# Designing a minibinder against a Cytophagales sorting domain

The binder covers a stretch of β-strands and adjoining loops on its target, a secretion system C-terminal sorting domain-containing protein from Cytophagales. In the starting design, which has 85 residues, one strand pairs with a target strand while two helices lie across the neighbouring surface.

Target sequence: MNTYQDSVKHLLNIEVGIKTLENVKVTLYNMFGQAVLSTITNISNGKVTLKVATLSHGTYQAHIQTADRLVVKRVVKQ

Starting binder: EEEEEEELELTVNGPESVLEYVKVQRRELRRAERAIRRSGGDPELVRQLEKSRRRTLRIAEKYPDVEVEVDNGDIYAYLKKEEEQ

Structure prediction before any mutation:
Amino acid sequence: MNTYQDSVKHLLNIEVGIKTLENVKVTLYNMFGQAVLSTITNISNGKVTLKVATLSHGTYQAHIQTADRLVVKRVVKQ
Amino acid sequence: EEEEEEELELTVNGPESVLEYVKVQRRELRRAERAIRRSGGDPELVRQLEKSRRRTLRIAEKYPDVEVEVDNGDIYAYLKKEEEQ
């Protein structure tokens, strides 16, 4: 197999529906509501990519804060 | 076989979407509360739950067209109809 599957386990791609390149603050909250990752990154081609190697397997709520909106998405780390 | 398990996607950019955000957060906070109870009610996790409730309130309160109420720890939001200031 190729490296994409390892990248999927360590990288999380979140589609946010914003096509322009922007800097955004991304926070992941675990099932208890604790912030377990908070970083500033880019939206590129409608997506943000996070390094999640240190996160446990499970479900998270992502908050992607831009200048004028907040994108909220449920994401799963395999 | 394709499986899409991304259940929730919401863009919060106005009063109508804030109502949906509060509804989503009410469900998620109830789920978190149950998980905390099942894990023994750790006081630190309880504090984090309260912090999450306050965060939900702060986000909703940024929208002046939205009214926010709390009932038994659950947060509800409504649109204000008109000039009612």

All structures and outcomes here are computed predictions, and none has been tested experimentally. Each mutant is built on and compared with the incumbent, the best design so far. Changes always refer to binder residues.

## 1. V12N + V24S

V12, on the binder's first strand, packs against target L70 and hydrogen-bonds to its backbone, while V24, in the first helix, grazes target Q61. What happens when both turn polar?

Predicted affinity is much lower, and no reliable pose emerges. Asparagine may be a poor partner for the leucine, though V24S could also contribute.

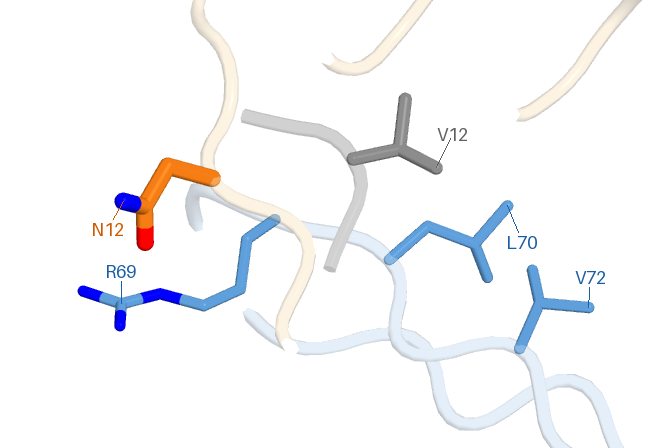
V12N, overlaid on the earlier pose near target R69, L70 and V72, with the old side chain gray, the new one orange and target residues blue. These views use one predicted model apiece and draw its polar contacts as dashes; only those that persist from model to model count as bonds in the text.

## 2. E28N + Q48Y

E28, in the first helix, only brushes target Q61, and Q48, in the second, rests on target Q34. How does this pair fare?

It is predicted to be very harmful. The model cannot place the binder confidently, leaving no contacts to explain why.

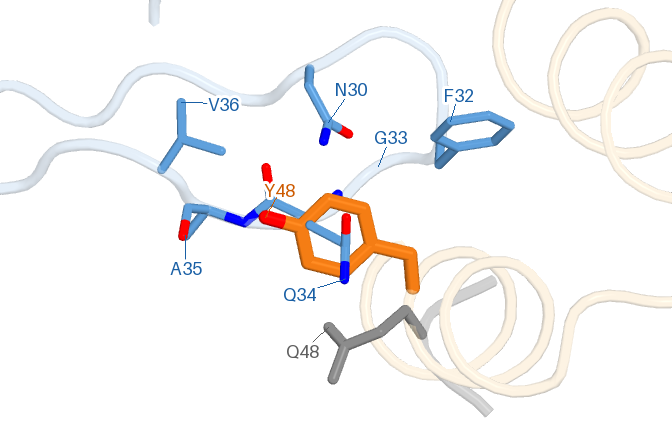
Q48Y, overlaid on the earlier pose near target F32, G33 and Q34.

## 3. L8G + Y21F + I59R

Strand residue L8 lies against target R74 and bonds to its backbone. From the helices, Y21 touches target H63, L70 and V72, and I59 touches L70. What follows from changing all three?

The mutant is expected to reduce affinity sharply and has no dependable pose. Glycine may loosen the strand, and arginine brings charge to a hydrophobic contact.

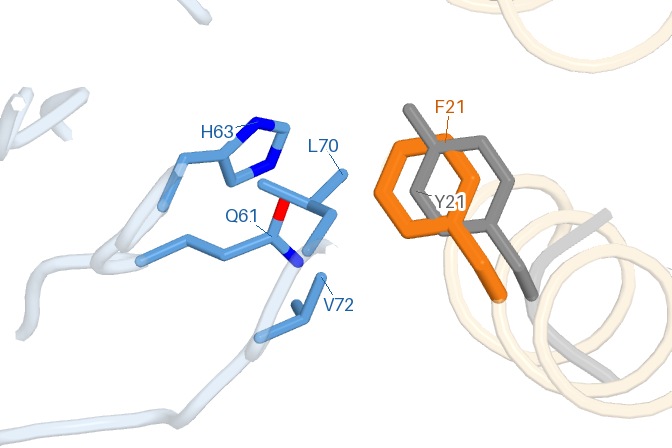
Y21F, overlaid on the earlier pose near target H63, L70 and V72.

## 4. I36F + R55Y

I36, in the first helix, packs against target F32, and R55, in the second, both contacts and hydrogen-bonds to target Y29. What do aromatics do here?

Predicted affinity is lower. The binder's F36 hardly reaches target F32, and its Y55 turns to target H63 and bonds with Q65. Poorer packing on the target's phenylalanine is a plausible cause.

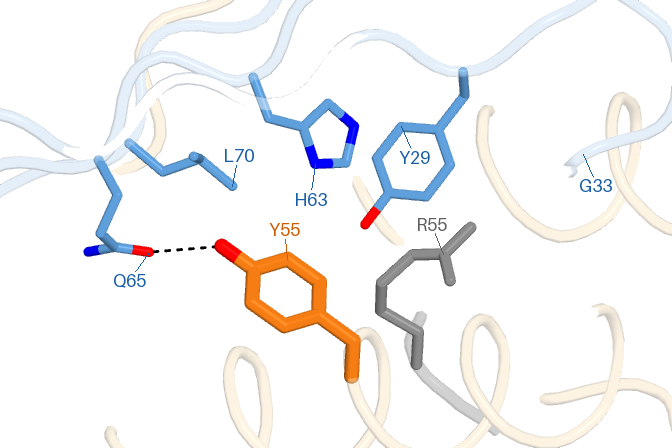
R55Y with target Y29, H63 and Q65.

## 5. L8R + Q25N

L8 sits against target R74, and Q25, in the first helix, hydrogen-bonds to target Q61. What comes of these changes?

They are predicted to be harmful. N25 keeps the bond and binder E28 adds one to Q61, but R8 has no stable contact, perhaps repelled by target R74. Binder S52 and R55 also lose their bonds to target G33 and Y29.

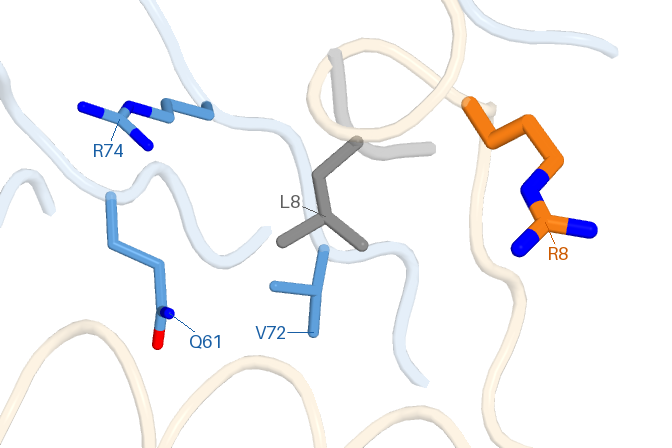
L8R with target Q61, V72 and R74.

## 6. L8Q + V12Y + I36V

These binder residues pack on target R74, L70 and F32, respectively. How does replacing them together turn out?

Predicted affinity is far lower, with no trustworthy pose. Disturbing both ends of the paired strand may be responsible.

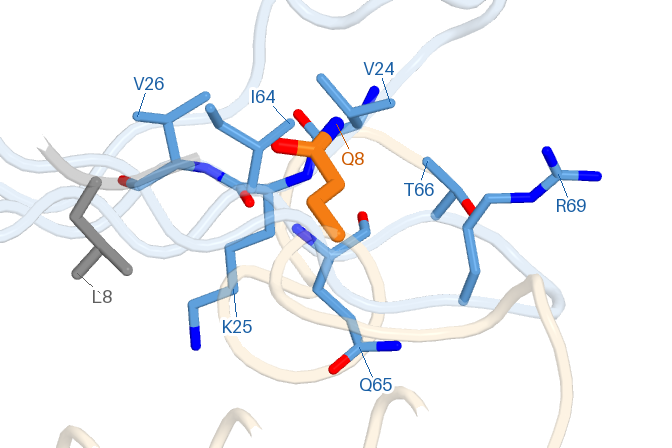
L8Q, overlaid on the earlier pose, with target residues including I64, Q65 and R69.

## 7. L10F + Q48A + R55S

L10 pairs with the backbone of target V72, Q48 touches target Q34, and R55 bonds to target Y29. What is the effect of one larger and two smaller side chains?

The set is predicted to be harmless but no improvement, so the incumbent stays. F10 keeps the backbone bond and adds packing on V72, A48 still reaches Q34, and S55 only skims Y29. Either the arginine's bond matters little or the new packing offsets its loss.

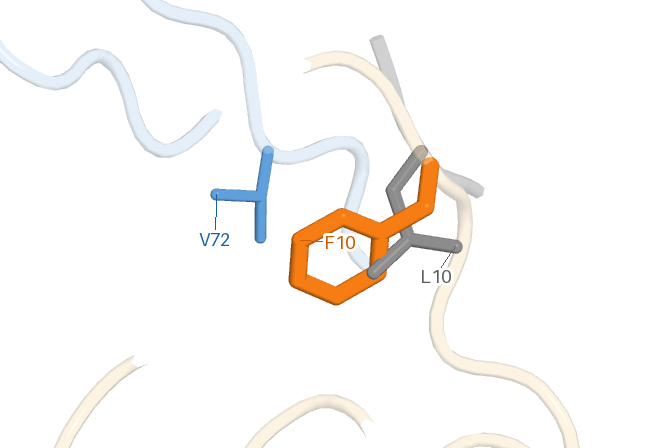
L10F with target V72.

## 8. E7D + E28F

Loop residue E7 grazes target R74, and helix residue E28 grazes target Q61. What does this pair do?

It is expected to enhance affinity, and the mutant becomes the incumbent. D7 remains marginal, whereas F28 packs against target Y29, G33 and Q61. The ring probably helps by covering surface that glutamate left open, although it is not tested alone.

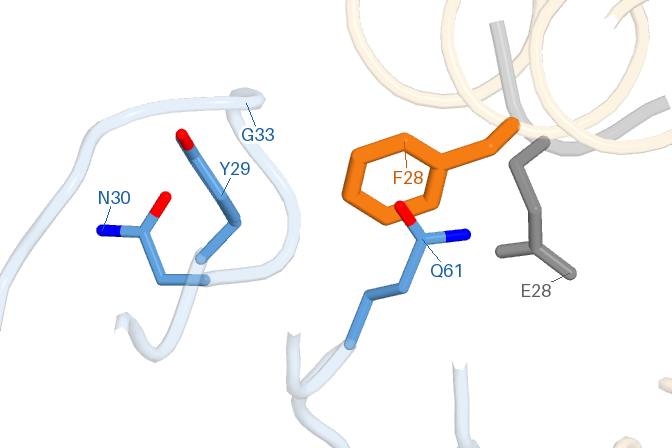
E28F with target Y29, G33 and Q61.

## 9. L8Y + I75V

In the incumbent, L8 touches target V72, K73 and R74. Binder I75, on the third strand, has no lasting target contact. Where do these changes lead?

Predicted affinity is higher, and both are carried forward. Y8 packs on target Q61, K73 and R74, hydrogen-bonds to Q61 and pairs with the R74 backbone. Binder D7 gains a salt bridge to R74 and L45 contacts target Q34, while V75 stays clear. Tyrosine seems suited to these long polar side chains, offering both a flat face and a hydroxyl.

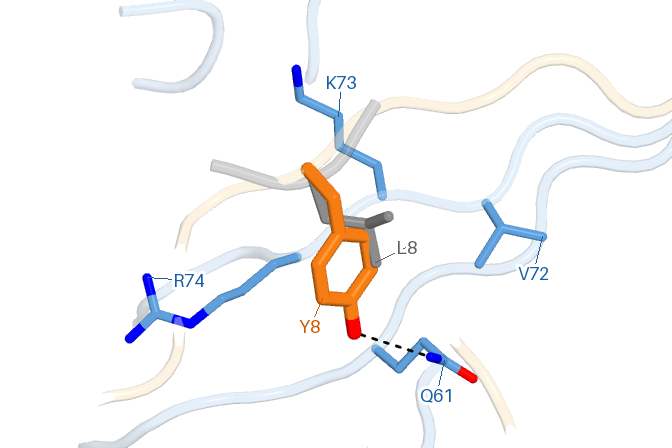
L8Y with target Q61, K73 and R74.

## 10. E4P + E9A + V18A

Strand residue E9 forms a salt bridge with target K73. Neither E4, in a loop, nor V18, in the first helix, steadily touches the target. How does this trio compare?

It is predicted to be helpful, giving a new incumbent. A9 still packs on K73 without the salt bridge, and P4 and A18 remain off the interface. The contacts do not explain the gain.

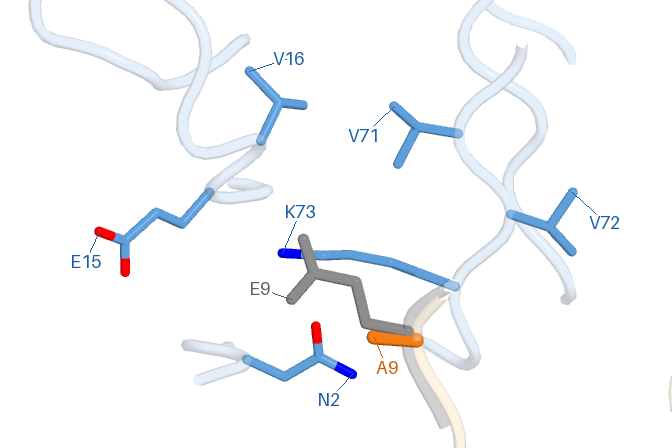
E9A with target V71, V72 and K73.

## 11. Q25H + I59L

Q25 hydrogen-bonds to target Q61, and I59 now only brushes target L70. What results from this pair?

Predicted affinity is much lower, although H25 keeps the bond and L59 remains peripheral. Binder F28 leaves target G33 for N30 and M31, while Y21 loses target L70 and I36 loses target F32. The cost probably lies in this rearranged helix packing.

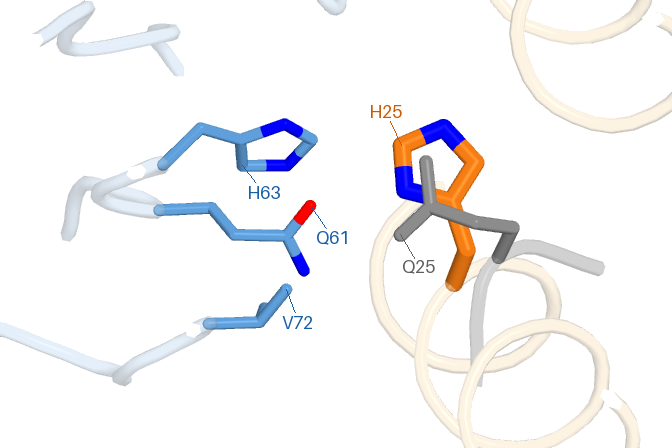
Q25H with target Q61, H63 and V72.

## 12. L10D + T11I

On the paired strand, L10 packs and bonds with target V72, and T11 leans on target R69. How are these changes received?

They are expected to reduce affinity greatly. D10 forms a salt bridge with target K73, but the pose shifts, I11 makes only glancing contacts, and Y8 loses its bonds to target Q61 and R74. Aspartate, a poor strand former, likely disrupts the pairing.

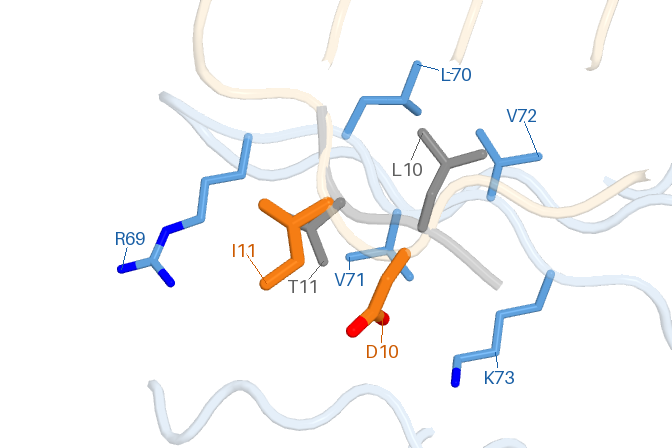
L10D + T11I with target R69, V72 and K73.

## 13. F28L + I36P

F28 covers target Y29, G33 and Q61, and I36 meets target F32. What happens with leucine and proline in this helix?

The pair is predicted to be severely harmful. Neither new residue holds a contact, the binder moves, and D7 loses its salt bridge to target R74. Proline may distort the helix, and leucine lacks the ring's broad face.

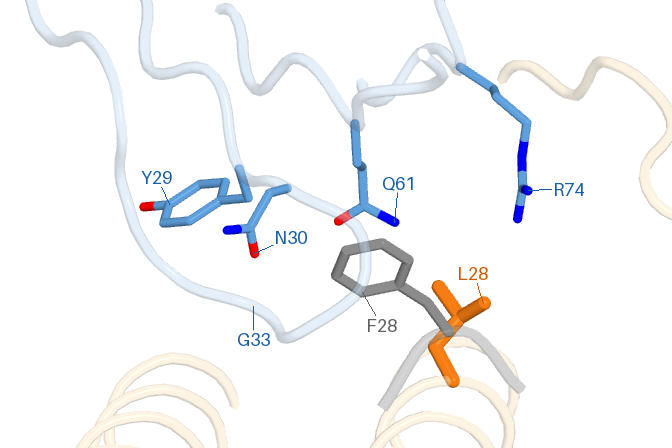
F28L with target Y29, G33 and Q61.

## 14. A32F + L45F

Binder A32 and L45 pack on target F32 from separate helices, and L45 also touches target Q34. What does more bulk bring?

Predicted affinity ends up far lower. The new ring at position 32 touches target M31, F32 and G33, but F45 no longer reaches Q34. Binder F28 loses target G33, and S39 loses target F32. The rings probably crowd the loop.

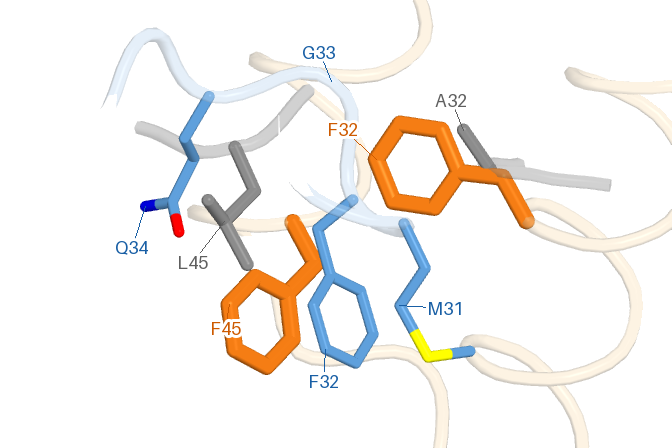
A32F + L45F with target M31, F32, G33 and Q34.

## 15. Y8H + L45N

Y8 engages target Q61, K73 and R74, while L45 lies against target F32 and Q34. How do histidine and asparagine compare?

They are expected to reduce affinity. H8 merely grazes K73, N45 trades packing for a hydrogen bond to Q34, and binder E5 loses its salt bridge to R74. Histidine may be too short to stand in for tyrosine.

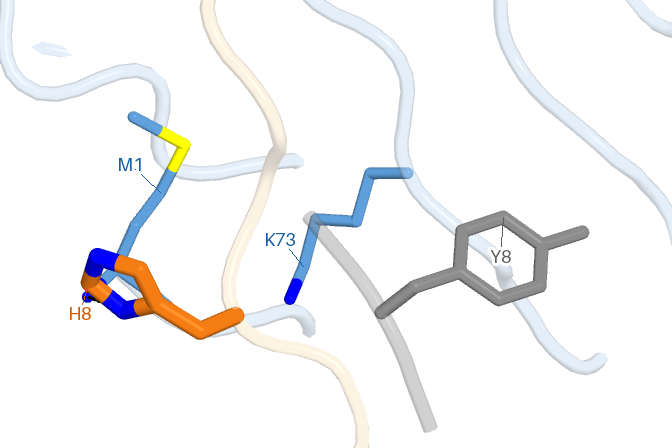
Y8H near target M1 and K73, with the old binder overlaid on the new pose.

## 16. T11G + V12W

T11 touches target R69, and V12 pairs with target L70. What follows when one shrinks and the other grows?

Predicted affinity is drastically lower, and the pose is uncertain. Both residues being replaced are β-branched, a shape that favors strands, so the pairing may suffer.

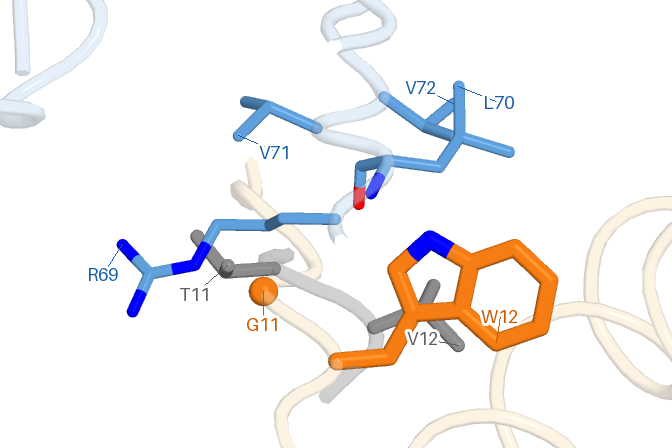
T11G + V12W with target R69, L70 and V72.

## 17. T11L + Y21L + A32Y

T11 contacts target R69, Y21 covers target L70 and V72, and A32 sits against target F32. How does this combination do?

It is predicted to be very harmful. L11 adds target I18 and Y32 bonds to the backbone of target F32, but L21 loses L70. Binder I36 also leaves F32, and E5 leaves target R74. Bulk at position 32 may again displace neighbouring contacts.

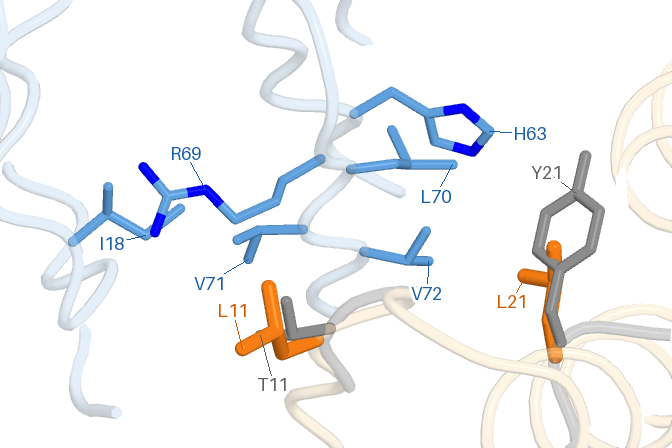
T11L + Y21L with target I18, R69, L70 and V72.

## 18. E5R + Y21F + S39P

Loop residue E5 forms a salt bridge with target R74. In the first helix, Y21 packs on target L70 and V72, and S39 on target F32. What is their replacements' combined effect?

A steep reduction in affinity is expected. F21 keeps its packing and adds target H63, but R5 and P39 make no steady contact, and D7 loses its bridge to R74. Charge reversal and a helix proline are the likelier causes.

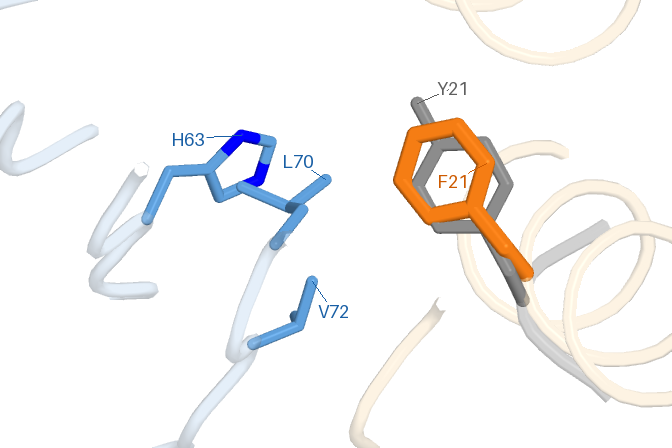
Y21F with target H63, L70 and V72.

## 19. T11V + V12D + F28L

T11 and V12 meet target R69 and L70, while F28 spans target Y29, G33 and Q61. How does this mutant fare?

Predicted affinity is much lower, with no credible pose. A charge beside L70 and the missing ring could each contribute.

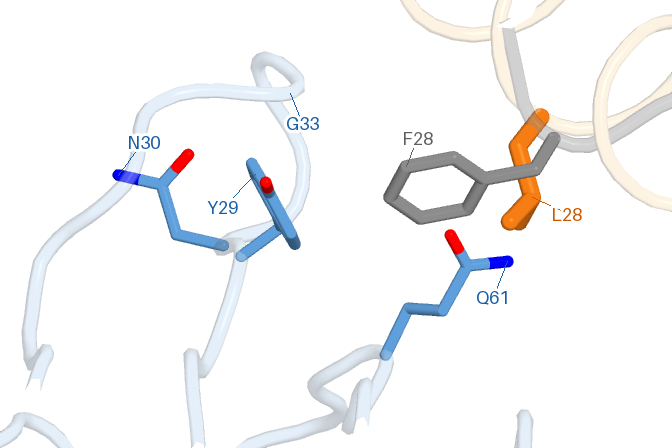
F28L, overlaid on the earlier pose near target Y29, G33 and Q61.

## The best design

Mutant 10 is the best overall, carrying E4P + E7D + L8Y + E9A + V18A + E28F + I75V. Its modelled interface is confident, and its predicted affinity is far higher than the starting design's.

Final binder: EEEPEEDYALTVNGPESALEYVKVQRRFLRRAERAIRRSGGDPELVRQLEKSRRRTLRIAEKYPDVEVEVDNGDVYAYLKKEEEQ

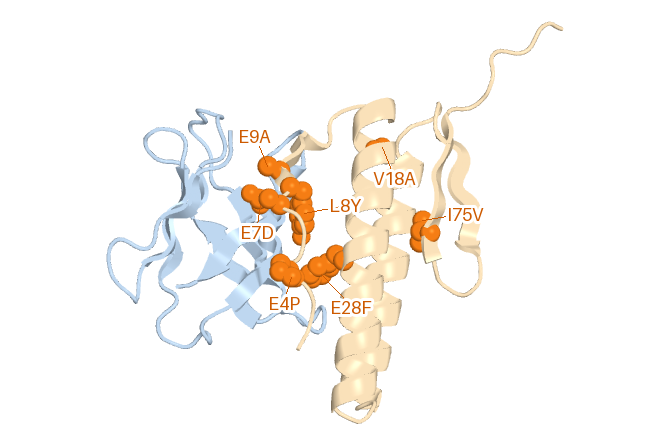
The final complex, with the target pale blue, the binder pale orange and changed side chains as orange spheres.

## What this target wants

The predictions favor a binder strand paired through positions 8, 10 and 12 with target R74, V72 and L70. They favor tyrosine at 8, a hydrophobic residue at 10 and valine at 12. Every mutant replacing that valine loses a reliable pose, though each has other changes too. Acidic residues at binder positions 5 and 7 complement target R74, whereas the salt bridge to target K73 appears dispensable.

On the helices, the favored arrangement has binder F28 over target Y29, G33 and Q61, Y21 over target L70 and V72, and Q25 bonded to target Q61. Target F32 is best surrounded by small or aliphatic side chains, here binder A32, A35, I36, S39 and L45.

Since changes come in groups, individual effects remain inferences. The predictions argue against large rings around target F32, positive charge near target R74, glycine or aspartate in the paired strand, and proline in the first helix.